# Designing a minibinder against Bcl-2-related protein A1

Target, mammalian Bcl-2-related protein A1: MAESELMHIHSLAEHYLQYVLQVPAFESAPSQACRVLQRVAFSVQKEVEKNLKSYLDDFHVESIDTARIIFNQVMEKEFEDGIINWGRIVTIFAFGGVLLKKLPQEQIALDVCAYKQVSSFVAEFIMNNTGEWIRQNGGWEDGFIKKFEPKSGWLTFLQMTGQIWEMLFLLK

Starting binder: DDSDEDFQKILKGFFKLVEGGGDKSAAREIKKFLREFKLTNTNLYIVLLLIQFLKQKYKNNPILQKIFKELEEEDAKAKIEDDN

Predicted starting complex, target first:
């Protein structure tokens, strides 16, 4: 049971990070959960990168081990207050993507599975810190997708106006 | 949008803080902004991320570490409970 849930979260993280690196998903169509996650998490990731550009340009992540340490420190602080919701879970994926892009190109080339290693510590954090909450709140199908799945016509309208970021946070 | 201007003032405040080596006036200014401005939870999340990056970058500066801890607490107090 727990291993199946972890494998699902790991698959979501892996597909998201492939999307961030623009690695072609040659042989499989992503699930609806993957598509929704890619849309909302990438929007958060882009907003983080835009607003923190000057700080991130001077920030160095020399290895995957360093990325793991930073990731865990940041996410532990984010969830220290005990509050869990889908928006916060989305930020876990988004921050994983931010850190992945800060790895040196040489490190990525030497470790052809770098995004898989990052997806592993992202998935482990999500499972260990939010997995019970996810199960209790409808899982990926009845919770996540329904939270971010647009009602007929609304998402298309928001996408046309560039308001998808605001839709992500209208749920307060 | 007024919240975007307020948010950018906070980001600029962090620049002043670290450039000044832990200037107490800059730290007080950021605390004031976090208390007074009506920031979205997204903006407060970005502030949390910034604090963590700066804590790592300046890990050998105990003056800044103390200030970052104080600002981290102020950021957490500013959060609006999200009923999601």
């Amino acid at each position: 049971m727990a291993e199946s849930e972890l494998m699902h979260i790991h698959s979501l993280a892996e597909h998201y990070l492939q999307y961030v690196l623009q690695v072609p998903a040659f042989e499989s169509a992503p699930s609806q959960a993957c598509r929704v996650l890619q849309r909302v998490a990438f929007s958060v990731q882009k907003e983080v990168e835009k607003n923190l550009k000057s700080y991130l340009d001077d920030f160095h992540v020399e290895s995957i081990d360093t990325a793991r340490i930073i990731f865990n420190q940041v996410m532990e602080k984010e969830f220290e207050d005990g509050i869990i919701n889908w928006g916060r879970i989305v930020t876990i994926f988004a921050f994983g993507g931010v850190l992945l892009k800060k790895l040196p190109q040489e490190q990525i080339a030497l470790d052809v599975c770098a995004y898989k290693q990052v997806s592993s510590f992202v998935a482990e954090f999500i499972m260990n810190n939010t997995g019970e909450w996810i199960r209790q709140n409808g899982g990926w199908e009845d919770g996540f997708i329904k939270k971010f799945e647009p009602k007929s016509g609304w998402l298309t309208f928001l996408q046309m106006t560039g308001q998808i970021w605001e839709m992500l946070f209208l749920l307060k | 949008d007024d919240s975007d201007e307020d948010f950018q003032k906070i980001l600029k405040g962090f620049f002043k803080l670290v450039e000044g080596g832990g200037d107490k006036s800059a730290a007080r200014e950021i605390k004031k902004f976090l208390r007074e401005f009506k920031l979205t939870n997204t903006n407060l999340y970005i502030v949390l991320l910034l604090i963590q990056f700066l804590k790592q970058k300046y890990k050998n500066n105990p003056i800044l570490q103390k200030i970052f801890k104080e600002l981290e607490e102020e950021d957490a107090k500013a959060k609006i409970e999200d009923d999601n």

All structures and outcomes here are computed rather than measured, so real binding may differ.

## Helices 1 and 3

Q: Binder F7 rests against target N51, while binder F14 only grazes target Y55. What does F7L/F14Y do?

A: The design underperforms the starting binder by a wide margin in silico. It has no reliable pose to explain why, and neither edit can be blamed alone. The starting binder remains the incumbent, the best design so far.

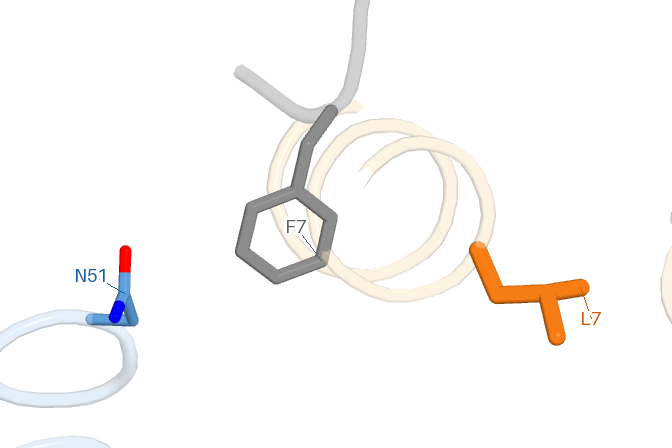
F7L beside target N51, overlaid on the earlier pose, with the old side chain gray, the new one orange and target residues blue. These views use one predicted model apiece and draw its polar contacts as dashes; the text counts only contacts that most of the models share.

Q: Binder L11 touches target N51 and makes a backbone hydrogen bond to target Y55, and binder L49 meets target V48 and F95. How does L11F/L49K fare?

A: The modelled interface deteriorates, and the binder's placement becomes uncertain. Burying lysine's charge among nonpolar residues is a plausible cost, though the bulkier F11 may contribute.

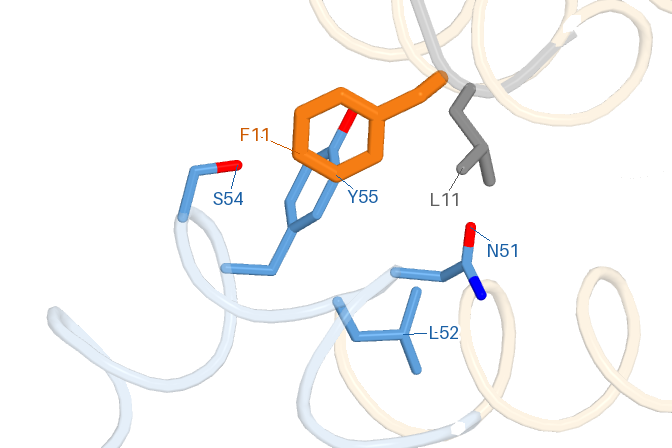
L11F on the earlier pose, near target N51, L52 and Y55.

Q: Binder Y45 contacts target V48, E78 and T91, hydrogen bonding to the T91 backbone, while binder L50 lies against target L52 and Y55. What follows from Y45S/L50I?

A: The modelled interaction gets much weaker, leaving no dependable pose. Serine probably leaves the ring's space empty, and isoleucine's branching may also fit poorly.

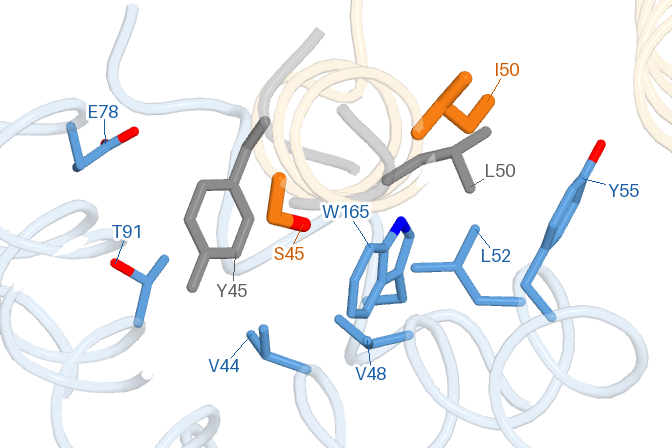
Y45S/L50I on the earlier pose, with target V48, L52, Y55, E78 and T91.

Q: What if L11K alone replaces the binder leucine next to target N51 and Y55?

A: This is predicted to be strongly deleterious. The new contacts cannot be trusted, but a flexible, charged lysine likely lacks the compact nonpolar surface that seats helix 1.

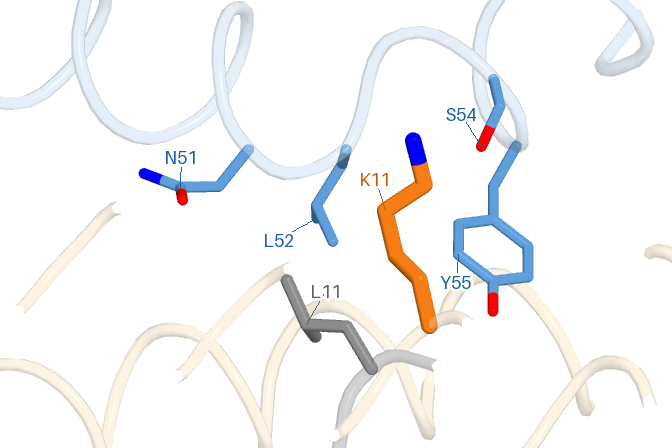
L11K on the earlier pose, beside target N51, S54 and Y55.

Q: Y45F removes the hydroxyl from the binder tyrosine that meets target V48 and E78 and hydrogen bonds to the target's T91 backbone. What happens?

A: The modelled interface improves greatly, and this design becomes the incumbent. The pose shifts, and F45 keeps those neighbours while reaching target V74, M75 and F95. Binder N41, T42 and L49 gain contacts with target G87, V44 and L52, respectively, though some others go, including binder L11's backbone hydrogen bond. The hydroxyl probably kept the ring from settling into this largely hydrophobic pocket.

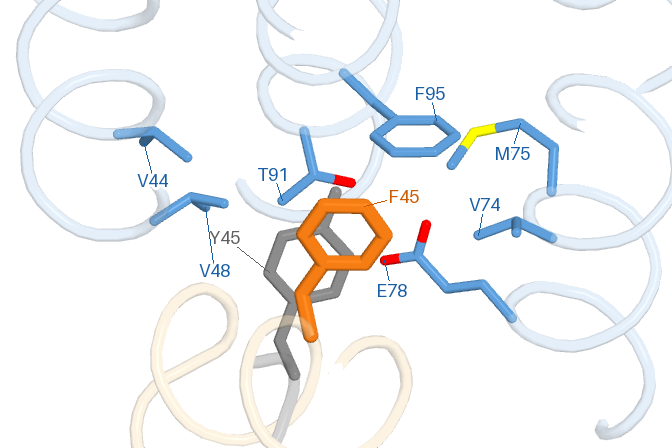
Y45F among target V48, V74, M75, E78, T91 and F95.

## Polar contacts and aromatic side chains

Q: Binder Q8 hydrogen bonds to target N51, and binder E72 forms a salt bridge with target K77. How does Q8A/E72K compare with the incumbent?

A: It underperforms badly in silico and cannot be placed with confidence. Alanine's side chain cannot hydrogen bond, and lysine would face another positive charge, so either edit could be responsible.

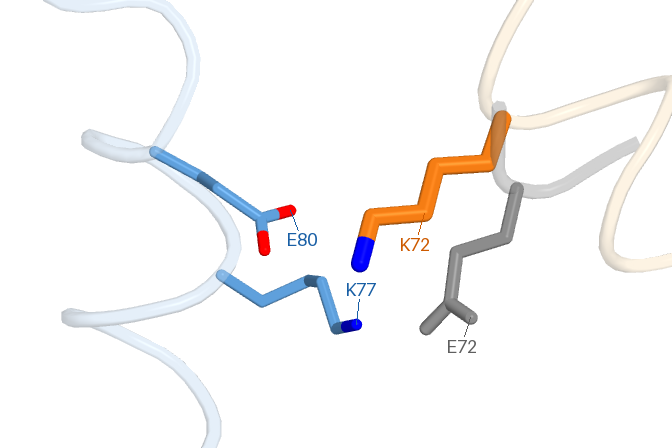
E72K on the earlier pose, near target K77 and E80.

Q: Binder F53 sits against target L52, Y55, L56 and F59. What comes of Q8H/F53W, which also replaces the glutamine bonded to target N51?

A: The pair is predicted to be highly deleterious, with no trustworthy pose. Tryptophan may be too large for this patch, or histidine may miss glutamine's hydrogen bond.

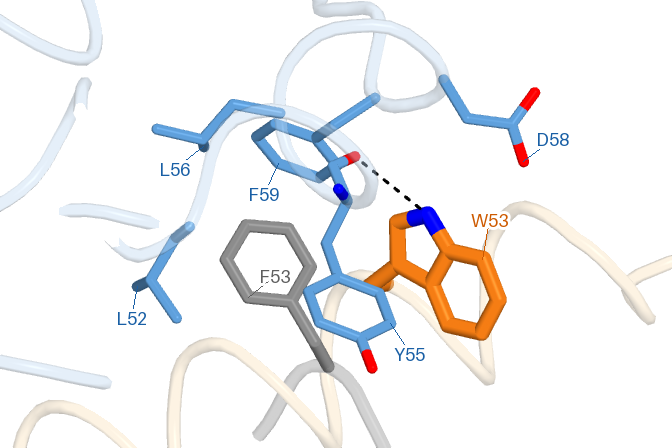
F53W with target L52, Y55, L56 and F59.

Q: Q8M/F45R changes the same glutamine, along with the ring surrounded by target V48, V74, M75, E78, T91 and F95. What is the effect?

A: The modelled interface deteriorates sharply, and no clear arrangement emerges. Although target E78 offers an opposite charge, the pocket is probably too oily for arginine. Methionine also gives up glutamine's amide.

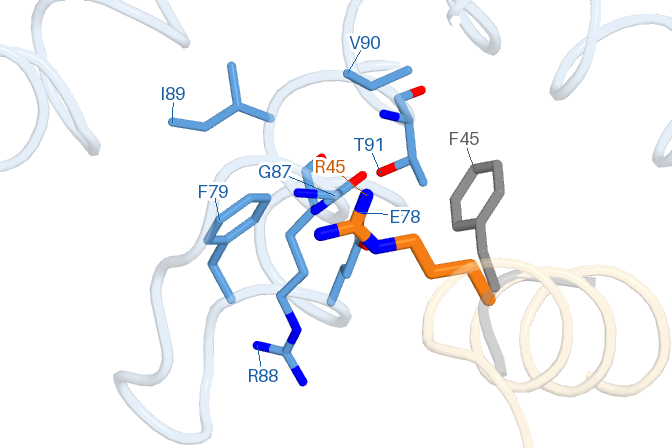
F45R on the earlier pose, near target E78, R88 and T91.

Q: F53Y adds a hydroxyl to the binder ring facing target L52, Y55, L56 and F59. How does it do?

A: The modelled interaction gets weaker. Of those target residues, only Y55 stays in contact with the ring. A longer side chain with a polar tip may be hard to accommodate on this nonpolar patch.

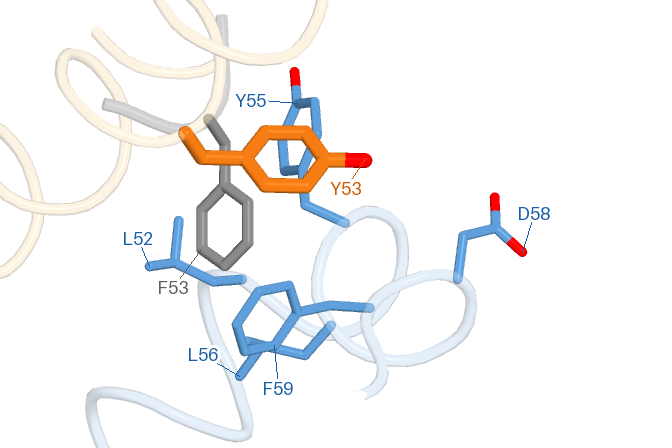
F53Y beside target L52, Y55, L56 and F59.

## The C-terminal loop and helix 3

Q: Binder D83, in the terminal loop, just brushes target K147. What does D83W do?

A: It is predicted to be neutral, so the incumbent stays. W83 lies against target G87 and F148, but contacts from a presumably mobile tail may not repay the cost of holding it still.

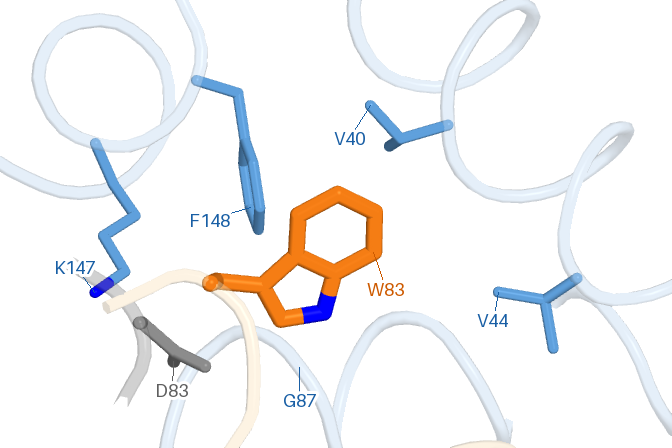
D83W near target G87, K147 and F148.

Q: Binder L50 nestles against target L52 and Y55. How does L50F, another hydrophobic residue, fare?

A: In silico it falls far below the incumbent, and its pose is unreliable. This single edit suggests that shape matters as well as hydrophobicity, since a rigid ring may not fit where leucine does.

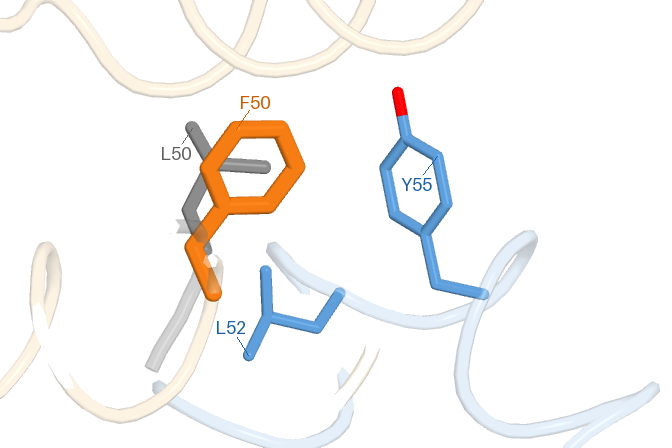
L50F with target L52 and Y55.

Q: Binder A76 lightly touches target D81, and binder I80 skims target I83, N85 and R88. What about A76S/I80D?

A: The modelled interaction becomes far weaker, without a settled pose. Such faint original contacts do not explain the loss, although the more polar residues might disturb the end of helix 4 and its loop.

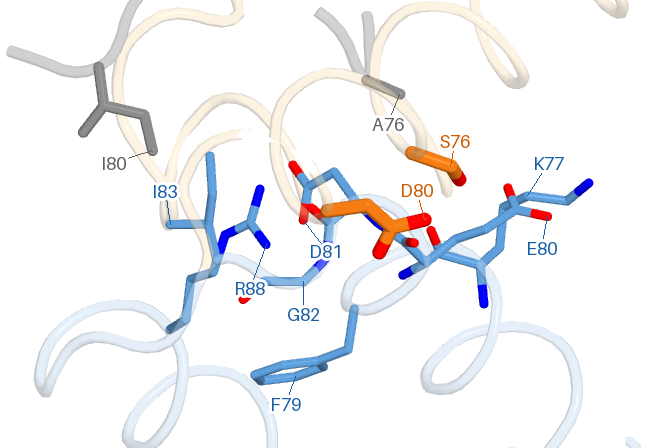
A76S/I80D on the earlier pose, near target D81, I83 and R88.

Q: Binder L44 has no lasting target contact, while binder F53 covers target L52, Y55, L56 and F59. What does L44R/F53I bring?

A: The design outperforms the incumbent in silico and replaces it. R44 forms a salt bridge with target E78, despite the positive target R88 nearby, and I53 touches only target Y55. Binder Q52 gains contact with target V74, while binder L49 loses target V48. The salt bridge may drive the gain, but the edits are not tested separately.

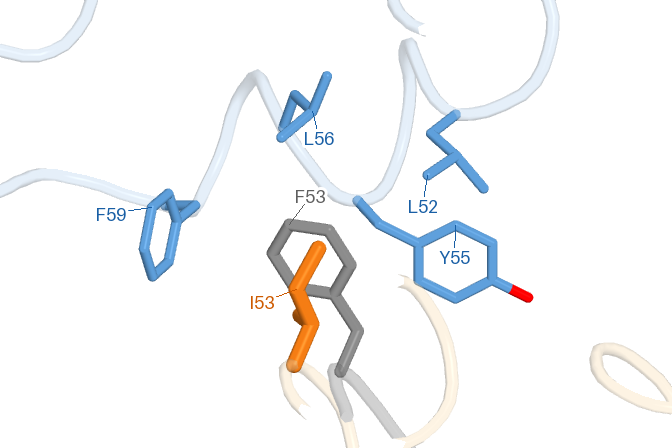
F53I beside target L52, Y55, L56 and F59.

## The rim and the central pocket

Q: Binder F7 leans on target N51, and binder D75, in helix 4, makes no consistent target contact. How does F7L/D75L fare?

A: The pair is predicted to be beneficial, and both edits join the incumbent. L7 still touches target N51, L75 finds no stable partner, and binder D4 approaches the like-charged target E47. These contacts do not explain the gain. Leucine is evidently tolerated at position 7 here, so the F7L/F14Y result may reflect F14Y or the different background.

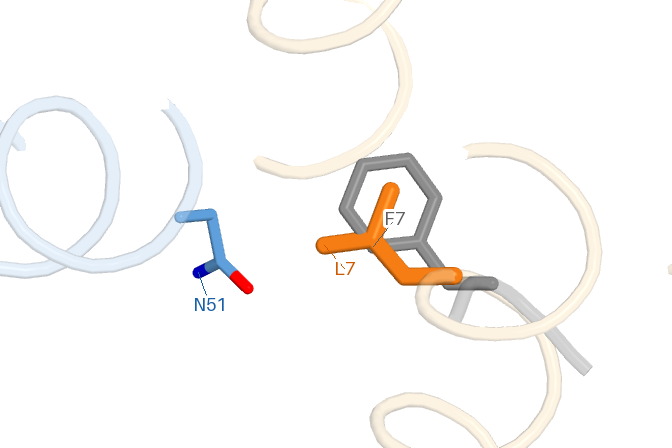
F7L next to target N51.

Q: Binder F45 now contacts target V48, V74, M75, T91 and F95, and binder L50 still meets target L52 and Y55. What happens with F45I/L50V?

A: The modelled interface deteriorates. V50 keeps leucine's partners, but I45 reaches only target E78 and T91. The emptier pocket is the likelier cause, and new contacts from binder N41 to target N85, G87 and R88 do not make up the loss.

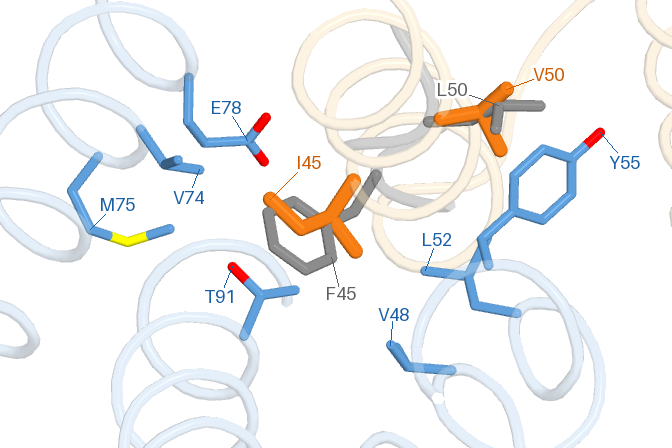
F45I/L50V with target V48, L52, Y55, V74, E78 and T91.

Q: Binder N43 has no regular target partner, and binder N84 grazes target G87 and K147. What does N43Q/N84D do?

A: The modelled interaction is about as strong as before, and neither edit is kept. Q43 only brushes target E47, as D84 does target K147, probably too lightly to matter.

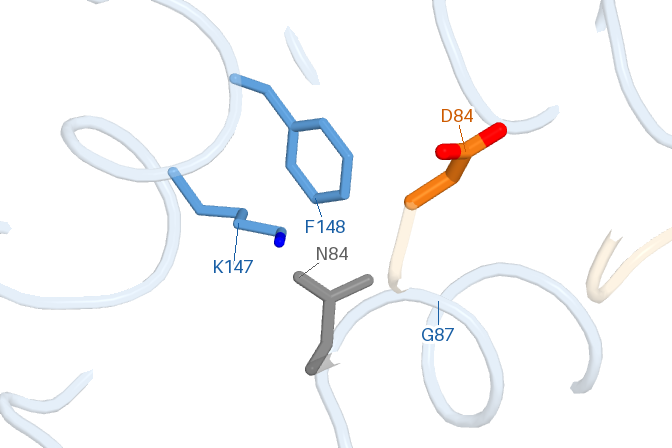
N84D near target G87, K147 and F148, with the old binder overlaid on the new pose.

Q: What if L50R replaces the binder leucine that lies against target L52 and Y55?

A: The design underperforms severely in silico. The pose shifts, and R50 forms a salt bridge with target D81, close to the like-charged target R88. Binder L7 and L54 lose target N51 and Y55, respectively. Arginine seems unsuited to leucine's nonpolar site, and an ion pair elsewhere does not compensate.

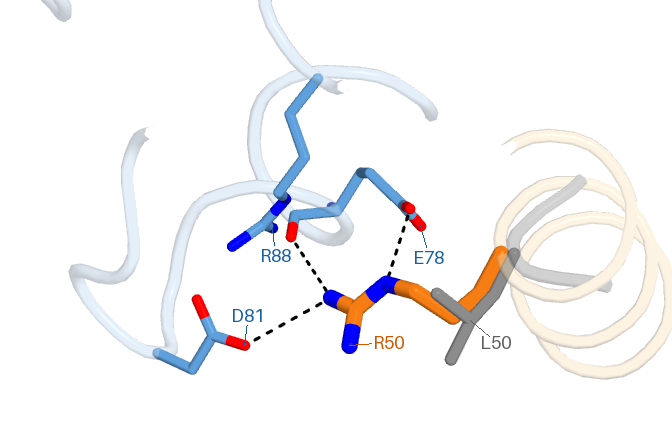
L50R near target E78, D81 and R88, with the old binder overlaid on the new pose.

Q: Binder S25, in helix 2, has no persistent target contact, and binder Q52 touches target V74. How does S25A/Q52F compare?

A: It performs about the same in silico, leaving the incumbent in place. F52 spreads over target F59, I70, Q73 and V74, binder I53 reaches target F59, and A25 stays uninvolved. The contacts do not reveal why this extra packing brings no benefit.

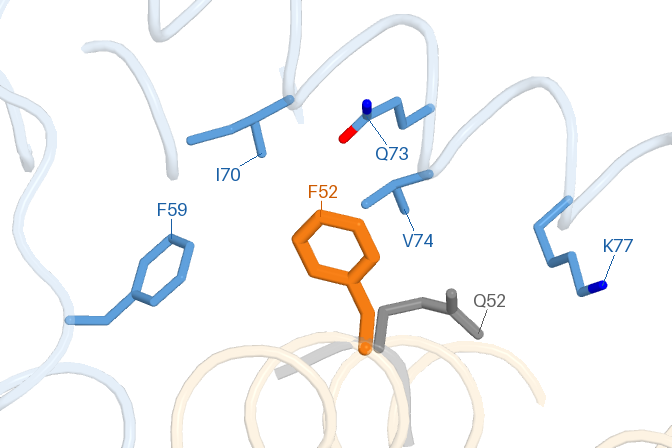
Q52F among target F59, I70, Q73 and V74.

## What the target wants from a binder

The best design overall carries F7L/L44R/Y45F/F53I/D75L. It far outperforms the starting binder in silico, and its interface is predicted with confidence.

Final binder: DDSDEDLQKILKGFFKLVEGGGDKSAAREIKKFLREFKLTNTNRFIVLLLIQILKQKYKNNPILQKIFKELEEELAKAKIEDDN

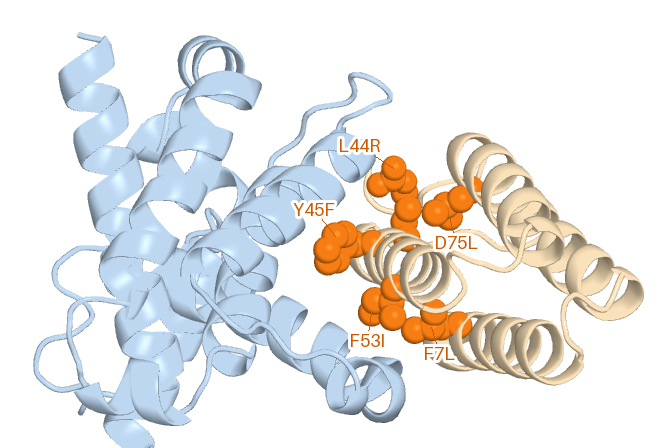
The final complex, with the target pale blue, the binder pale orange and side chains that differ from the start as orange spheres.

The predictions favor a hydrophobic face on binder helix 3. Position 45 does best with phenylalanine, in the pocket formed by target V48, V74, M75, T91 and F95, and position 50 with leucine, against target L52 and Y55. Binder I46, L49, I53 and L54 extend that face, while L7, Q8 and L11 on helix 1 gather around target N51.

At the edges, the favored design pairs binder R44 with target E78 and D81, and binder E72 with target K77, though neither pairing is tested alone.

The predictions argue against tyrosine at binder positions 45 and 53, phenylalanine or arginine at 50, and lysine at 11. Paired edits also cast doubt on small or charged residues at 45, lysine at 49, replacing Q8, and making 76 and 80 polar. Extra aromatic contact at 52 or 83 brings no predicted gain, so a close fit in the hydrophobic core appears to matter more than a broader interface.